Designing a minibinder against a putative Streptomyces endonuclease

The target is a putative restriction endonuclease domain-containing protein from Streptomyces.

Target sequence: MIPAPGAKHQRASSRLWHVLDAAAEAAGAPVEVLKTVNVVLPEGLFIPDIAVVDARTVDEDPVACEAEAVLLVVVVSSPASRRIDRLFKPPFYADGGIEHLWRLELEPVPALIVSQLENGRYMERTVAEEGRMTLIEKPFPVEADPAALVRRKR

Starting binder sequence: DVIDEIERLAETDDAEEFAEKFYKKYPNFLSEQISYKSPDIFSKEYYKENWKEPTIRFYKLYKKSINN

Modelled complex:
Amino acid sequence: MIPAPGAKHQRASSRLWHVLDAAAEAAGAPVEVLKTVNVVLPEGLFIPDIAVVDARTVDEDPVACEAEAVLLVVVVSSPASRRIDRLFKPPFYADGGIEHLWRLELEPVPALIVSQLENGRYMERTVAEEGRMTLIEKPFPVEADPAALVRRKR
Amino acid sequence: DVIDEIERLAETDDAEEFAEKFYKKYPNFLSEQISYKSPDIFSKEYYKENWKEPTIRFYKLYKKSINN
């Protein structure tokens, strides 16, 4: 029952992908940053907006990435999906053992919520707020300003 | 609202009670959020027969996430 994502969601997702891809390259991290990829969790397939995966997994050209190969999933929340993304999805990613979960909220004020798996639950480590660059150190150093991810070009 | 209903139904300590009540009210929710194993399998058809265990598993994960 979740409507398809709109252009604002796609814009933010694409920009965050670019930030992550550039940061992974700069860090020499052995990963690929994928969009809209199947992730195999114990309960079924989930499709995060972005997944950062072990590069060796991509060489095998799988149709779905095993959770063990996924370092980070990113969920970009529309207003309609915000509560599902915050409450329903994270327990499943945690059950899959995925170390890092980020949620990008677009409205009313853009924010990037950075969480890390601890004792079977995601613990919020950092909230990157609009208007300044925030350094996120794991899984590799990433600087992000949520305002840039949602910025209108006029 | 599905999330409000999850919070209300999860007040029980009985996972099977949660699963039966949640599925009765929202029989399509799992298939809308989770695809089973293959992109070409119709999740709706699968979850008509295989809803209870995944729902109980969600309940246990959810309770763990809010009770610690």
């Amino acid at each position: 029952m979740i409507p398809a994502p709109g252009a604002k969601h796609q814009r933010a997702s694409s920009r965050l992908w670019h930030v992550l891809d550039a940061a992974a390259e700069a860090a020499g991290a052995p990963v690929e940053v994928l969009k809209t990829v199947n992730v195999v969790l114990p309960e079924g397939l989930f499709i995060p907006d972005i997944a950062v995966v072990d590069a060796r997994t991509v060489d095998e050209d799988p149709v779905a990435c095993e959770a063990e190969a996924v370092l980070l999933v990113v969920v970009v929340s529309s207003p309609a999906s915000r509560r599902i993304d915050r409450l329903f999805k994270p327990p499943f990613y945690a059950d899959g053992g995925i170390e890092h979960l980020w949620r990008l909220e677009l409205e009313p004020v853009p924010a990037l919520i950075v969480s890390q798996l601890e004792n079977g639950r995601y613990m919020e480590r950092t909230v990157a707020e609009e208007g300044r660059m925030t350094l996120i150190e794991k899984p590799f150093p990433v600087e992000a300003d949520p305002a840039a991810l949602v910025r209108r070009k006029r | 609202d599905v999330i409000d209903e999850i919070e209300r139904l999860a007040e029980t300590d009985d996972a099977e009670e949660f699963a039966e009540k949640f599925y009765k009210k929202y029989p399509n929710f799992l298939s809308e959020q989770i695809s089973y194993k293959s992109p070409d399998i119709f999740s709706k058809e699968y979850y008509k027969e295989n809803w209870k265990e995944p729902t109980i598993r969600f309940y246990k994960l959810y309770k763990k996430s809010i009770n610690n």

All structures and effects on binding here are a prediction model's presumably reasonable guesses, not measurements.

Step 1. How does mutating the binder's Ile3 to Tyr and Pro39 to Phe alter the way it recognises the target?

Prediction: Recognition worsens, so the starting design remains the template, the best design so far. Ile3, in helix 1, rests against the target's Arg83, Ile84 and Leu87, while loop residue Pro39 only grazes target Leu45. The variant has no reliable bound pose. Either new ring may be too bulky, but their effects cannot be separated.

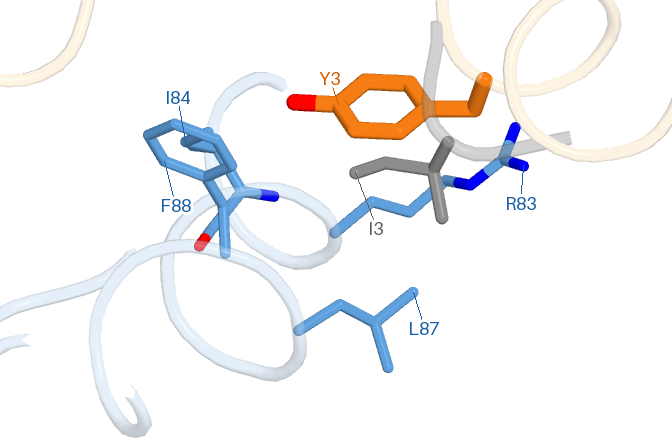
Ile3 to Tyr, with the old side chain gray, the new one orange, and target Arg83, Ile84, Leu87 and Phe88 blue. In every panel, a dashed line is a polar contact in that particular model; the discussion ignores those that don't recur across predictions.

Step 2. Could mutating binder Ser35 to Met weaken the interaction?

Prediction: Unlikely; it should strengthen it. This loop position keeps its backbone hydrogen bond with target Leu45, and methionine also lies against that leucine, probably burying nonpolar surface that serine cannot cover. Met35 joins the template.

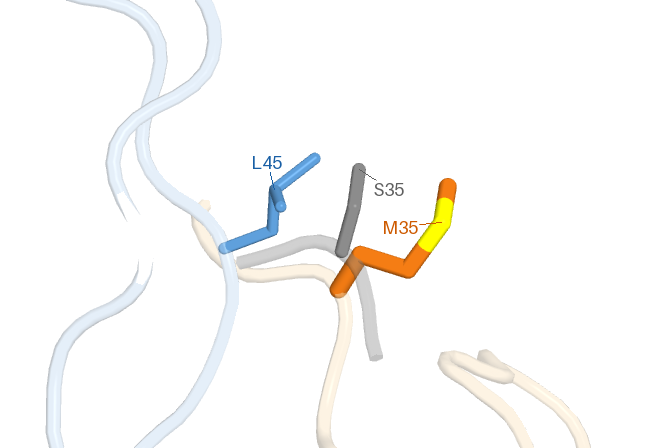
Ser35 to Met beside target Leu45.

Step 3. True or false: with Phe58 mutated to Arg, the binder holds the target less tightly than the template does.

Prediction: True, it should bind far less tightly. Phe58, in helix 4, meets the target's Phe88 and Phe92, and the variant cannot be placed with confidence. A charged group is presumably costly to bury in this hydrophobic patch. Phe58 stays.

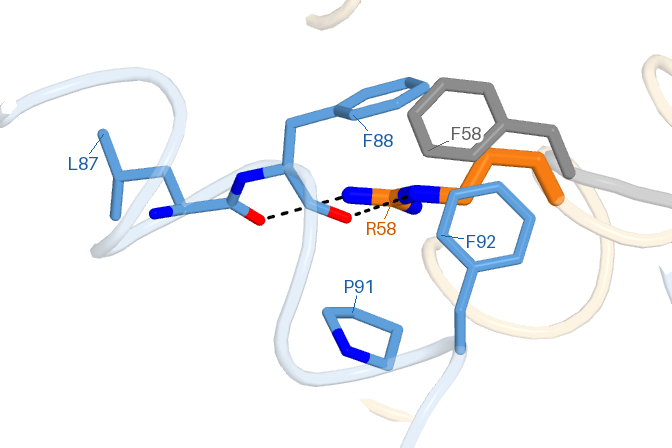
Phe58 to Arg near target Phe88 and Phe92.

Step 4. What happens to recognition when binder Ile6 changes to Ala and Leu30 to Gln?

Prediction: It worsens greatly, and neither mutation is kept. Ile6, in helix 1, has no lasting target contact, whereas Leu30, in helix 3, touches target Phe88. No convincing complex emerges. Polar glutamine may suit that ring poorly, or alanine may loosen the binder's own fold.

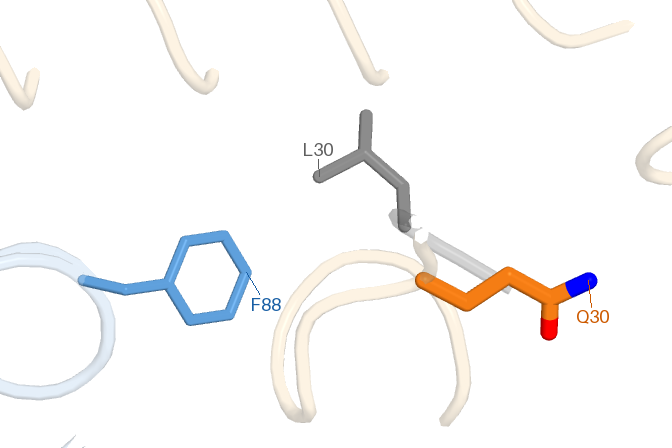
Leu30 to Gln near target Phe88, with the variant laid onto the template's pose.

Step 5. Could mutating binder Leu30 to Val weaken the interaction?

Prediction: Yes, it likely does, so Leu30 stays. Valine loses the steady contact with target Phe88, and binder Phe42 loses its contacts with target Val40 and Gly44. Together with the glutamine variant, this suggests that position 30 needs reach as well as nonpolar character.

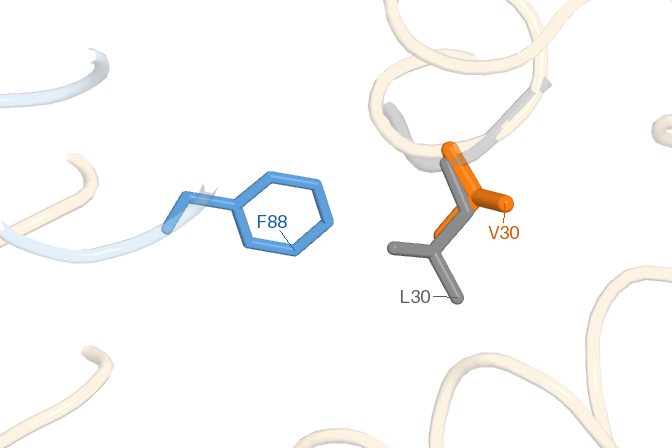
Leu30 to Val near target Phe88.

Step 6. True or false: mutating binder Met35 to Gln and Leu61 to Ile loosens binding.

Prediction: True, weaker binding is expected, and the template stands. Gln35 preserves both the backbone bond and the packing with target Leu45. In helix 4, Ile61 trades target Glu43 for Pro91 while keeping Phe92 and Asp95. Binder Glu32 gains a hydrogen bond to the backbone of target Met1, but binder Arg57 loses its salt bridge to target Asp95, which may matter more.

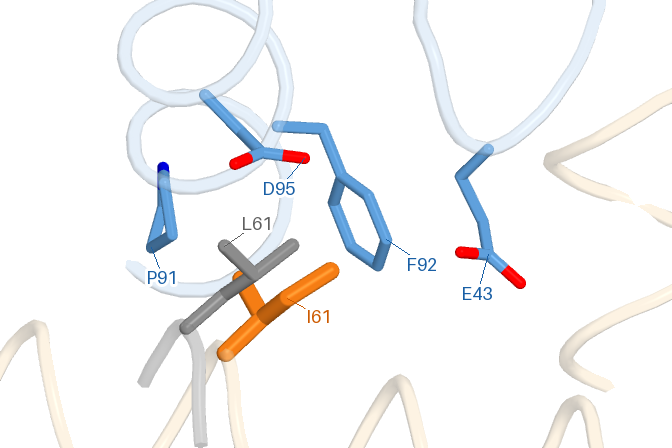
Leu61 to Ile among target Glu43, Pro91, Phe92 and Asp95.

Step 7. How does mutating binder Ile3 to Ala and Met35 to Glu affect recognition?

Prediction: Recognition worsens, and both are dropped. Ala3 still touches target Arg83 but no longer reaches Ile84 or Leu87. Glu35 keeps its backbone bond but shifts its packing from target Leu45 to Ile47. Elsewhere, binder Glu7 and Leu61 gain contacts while Ile34 and Phe42 lose some. Reduced hydrophobic cover at either mutated site could be responsible.

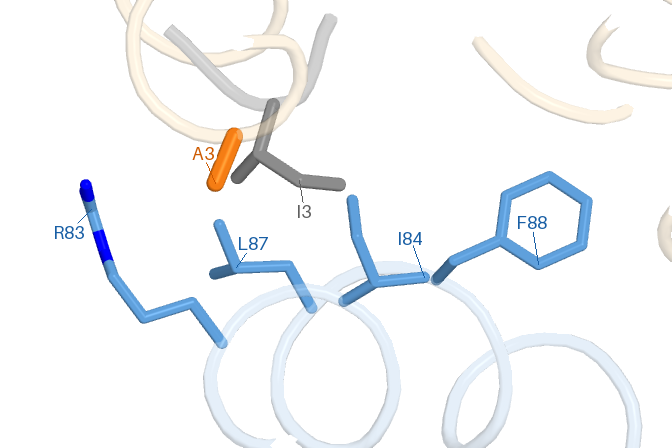
Ile3 to Ala beside target Arg83, Ile84 and Leu87.

Step 8. Could mutating binder Ile34 to Val and Arg57 to Lys weaken the interaction?

Prediction: Yes, it probably does, so the template is unchanged. In the loop, Val34 keeps target Phe46 and Phe92 but exchanges Gly44 for Phe88. Lys57, in helix 4, retains arginine's salt bridges to target Glu43 and Asp95. Such similar contacts do not readily explain the decline.

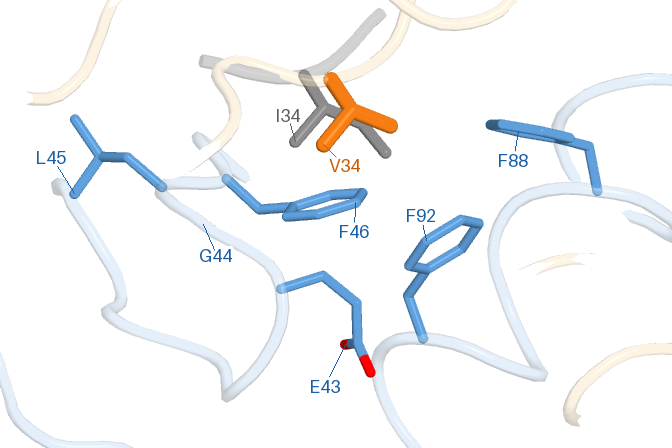
Ile34 to Val among target Gly44, Phe46, Phe88 and Phe92.

Step 9. True or false: a binder carrying Asp1 to Glu and Ile34 to Ala binds less tightly than the template.

Prediction: True, modelled binding is much weaker, and neither is adopted. In the template, terminal Asp1 forms a salt bridge with target Arg83, and Ile34 nestles against target Gly44, Phe46 and Phe92. The variant's placement is uncertain. Since glutamate keeps the charge, lost bulk at 34 seems the likelier cause, though it is not tested alone.

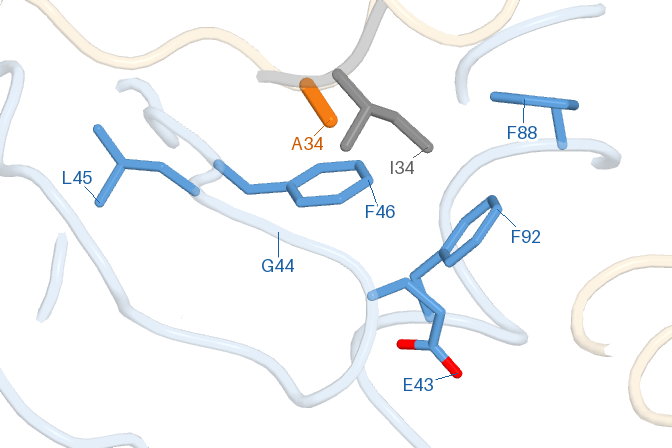
Ile34 to Ala near target Gly44, Phe46 and Phe92.

Step 10. How does recognition respond to mutating binder Arg57 to Gln and Ser65 to Val?

Prediction: It worsens sharply, leaving the template as it is. Arg57 pairs with target Glu43 and Asp95, and Ser65, further along helix 4, touches target Pro91. Neutral glutamine cannot form those salt bridges, a plausible cost, but there is no dependable pose to inspect and valine may contribute too.

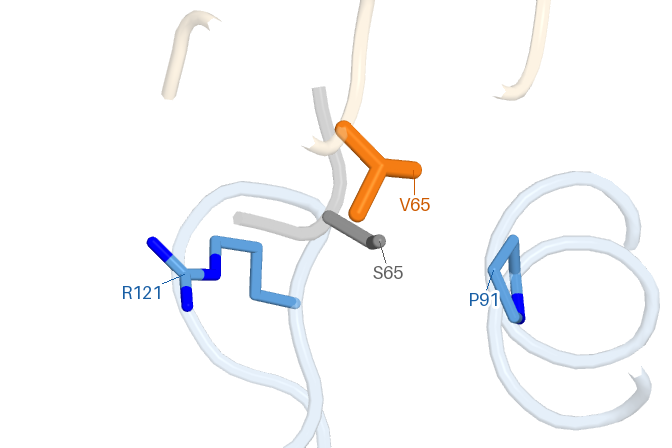
Ser65 to Val near target Pro91 and Arg121.

Step 11. Might mutating binder Ile3 to Leu and Ser65 to Glu weaken the interaction?

Prediction: Yes, that is likely, and both are set aside. Leu3 keeps target Arg83 and Ile84 but misses Leu87, while Glu65, like serine, touches only target Pro91. Binder Phe42 also loses target Val40 and Gly44. Isoleucine's shape may fit better at position 3, although the added charge at 65 could also matter.

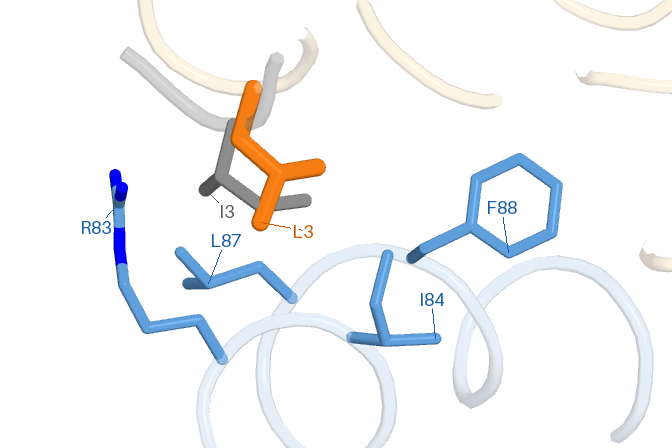
Ile3 to Leu beside target Arg83, Ile84 and Leu87.

Step 12. True or false: mutating binder Leu61 to Ala gives a looser complex than the template.

Prediction: True, computed binding is weaker, so Leu61 stays. Alanine keeps target Asp95 and picks up Pro91 but loses Glu43 and Phe92. Other contacts shift both ways: target Phe92, for example, loses binder Ile34 and gains Leu30. A methyl group seems too small to fill this site.

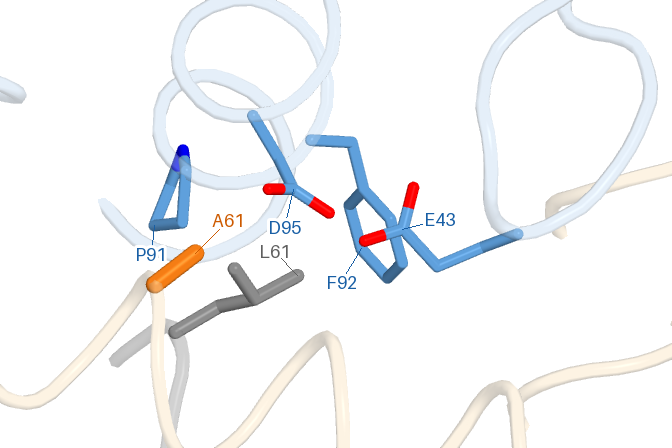
Leu61 to Ala among target Glu43, Pro91, Phe92 and Asp95.

Step 13. How does mutating binder Arg57 to Tyr and Ser65 to Tyr alter recognition?

Prediction: Recognition improves, and both enter the template. Tyr57 gives up the salt bridges but still leans on target Glu43 and hydrogen-bonds to Asp95. Where serine meets only target Pro91, Tyr65 also covers Pro90, Ala94, Gly120, Arg121 and Tyr122, and hydrogen-bonds to the Tyr122 backbone. The backbone of binder Asn68 gains a hydrogen bond to target Arg121. The broader interface probably helps, though this step isolates neither tyrosine.

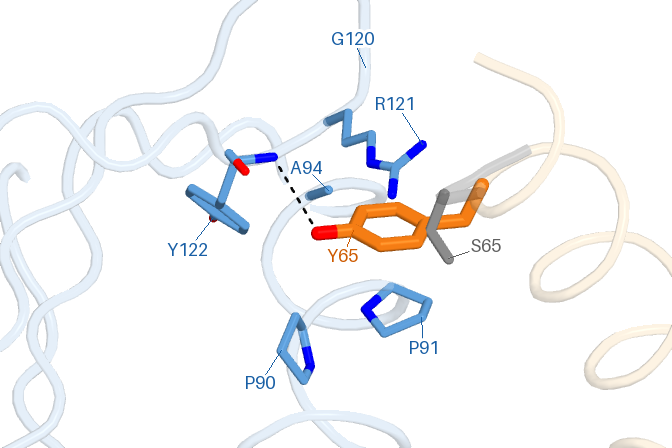
Ser65 to Tyr with target Pro90, Pro91, Ala94, Gly120, Arg121 and Tyr122.

Step 14. Could mutating binder Phe29 to Glu and Leu61 to Ser weaken the interaction?

Prediction: Yes, it is expected to weaken it severely, and neither is retained. Phe29, in helix 3, covers target Ile84 and Phe88, while Leu61 now meets target Pro91, Phe92 and Asp95. The variant yields no trustworthy pose, plausibly because both mutations put polar groups against largely nonpolar surfaces.

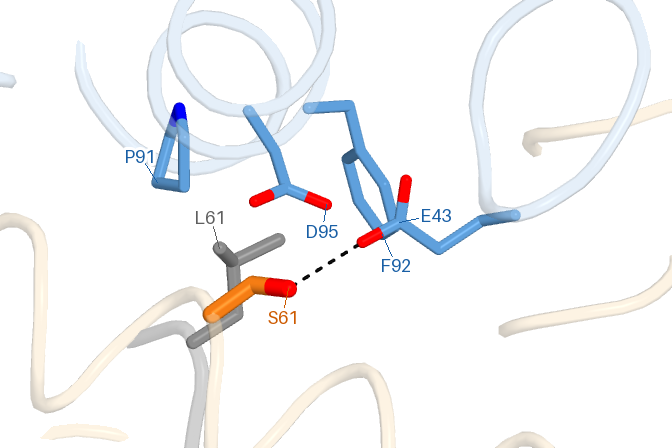
Leu61 to Ser near target Pro91, Phe92 and Asp95.

Step 15. True or false: mutating binder Met35 to Tyr and Leu61 to Ile loosens binding.

Prediction: False; binding should tighten, and both join the template. Met35 by now only brushes target Leu45, whereas Tyr35 restores the backbone bond and lies against Leu45 and Ile47. Ile61 keeps target Phe92 and Asp95 but loses Pro91. Binder Tyr36 gains a hydrogen bond to target Glu43, and binder Tyr57 reaches target Pro42. A better-seated loop may explain the gain, but isoleucine's share is unknown.

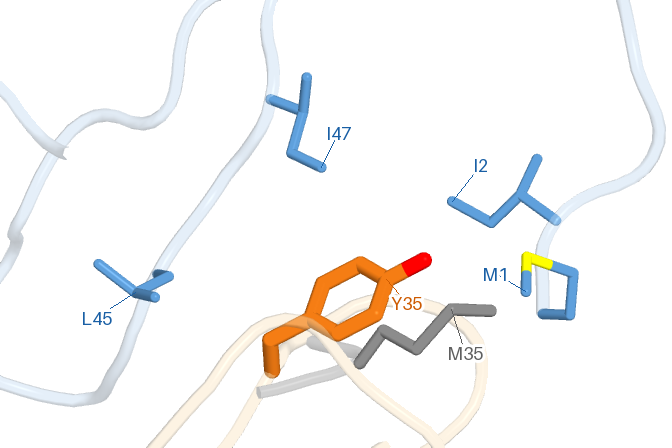
Met35 to Tyr near target Met1, Ile2, Leu45 and Ile47.

Step 16. What does mutating binder Tyr65 to Leu do to recognition?

Prediction: Recognition becomes far worse, so Tyr65 stays. Tyrosine spans from the target's helix around Pro91 to Tyr122, and with leucine no credible bound arrangement appears. This template seems to depend on the ring's broad surface, its hydrogen bond, or both.

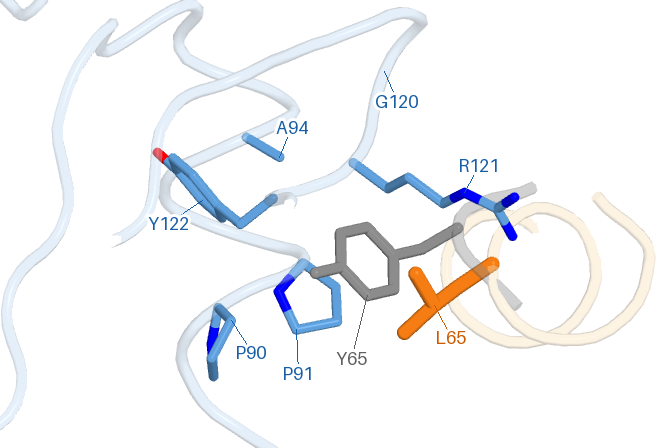
Tyr65 to Leu with target Pro90, Pro91, Ala94 and Tyr122.

The best design overall comes from step 15 and carries Ser35 to Tyr, Arg57 to Tyr, Leu61 to Ile and Ser65 to Tyr. It is predicted to be far better than the start, with a confidently modelled interface.

Final binder sequence: DVIDEIERLAETDDAEEFAEKFYKKYPNFLSEQIYYKSPDIFSKEYYKENWKEPTIYFYKIYKKYINN

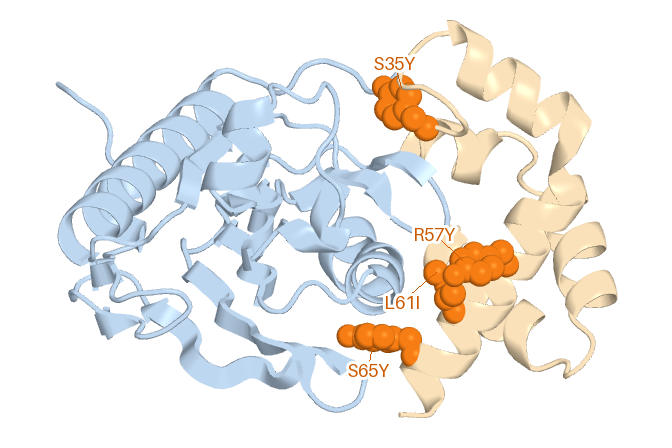
The final complex, with the target pale blue, the binder pale orange and side chains that differ from the start as orange spheres.

What does this target want from a binder? The predictions favour a hydrophobic centre, with binder Phe29, Leu30, Ile34, Phe58 and Leu or Ile at 61 covering the patch around target Phe46, Phe88 and Phe92. Alongside, binder Ile3 fits target Ile84 and Leu87, while acidic binder residues 1 and 4 pair with target Arg83.

Around that centre they favour a large, mostly nonpolar residue at 35 with its backbone bonded to target Leu45, a residue at 57 that engages target Glu43 and Asp95, as Arg and Tyr do, and tyrosine at 65 reaching target Tyr122. They argue against shrinking the hydrophobic side chains, making them polar or charged, or trading Tyr65 for leucine.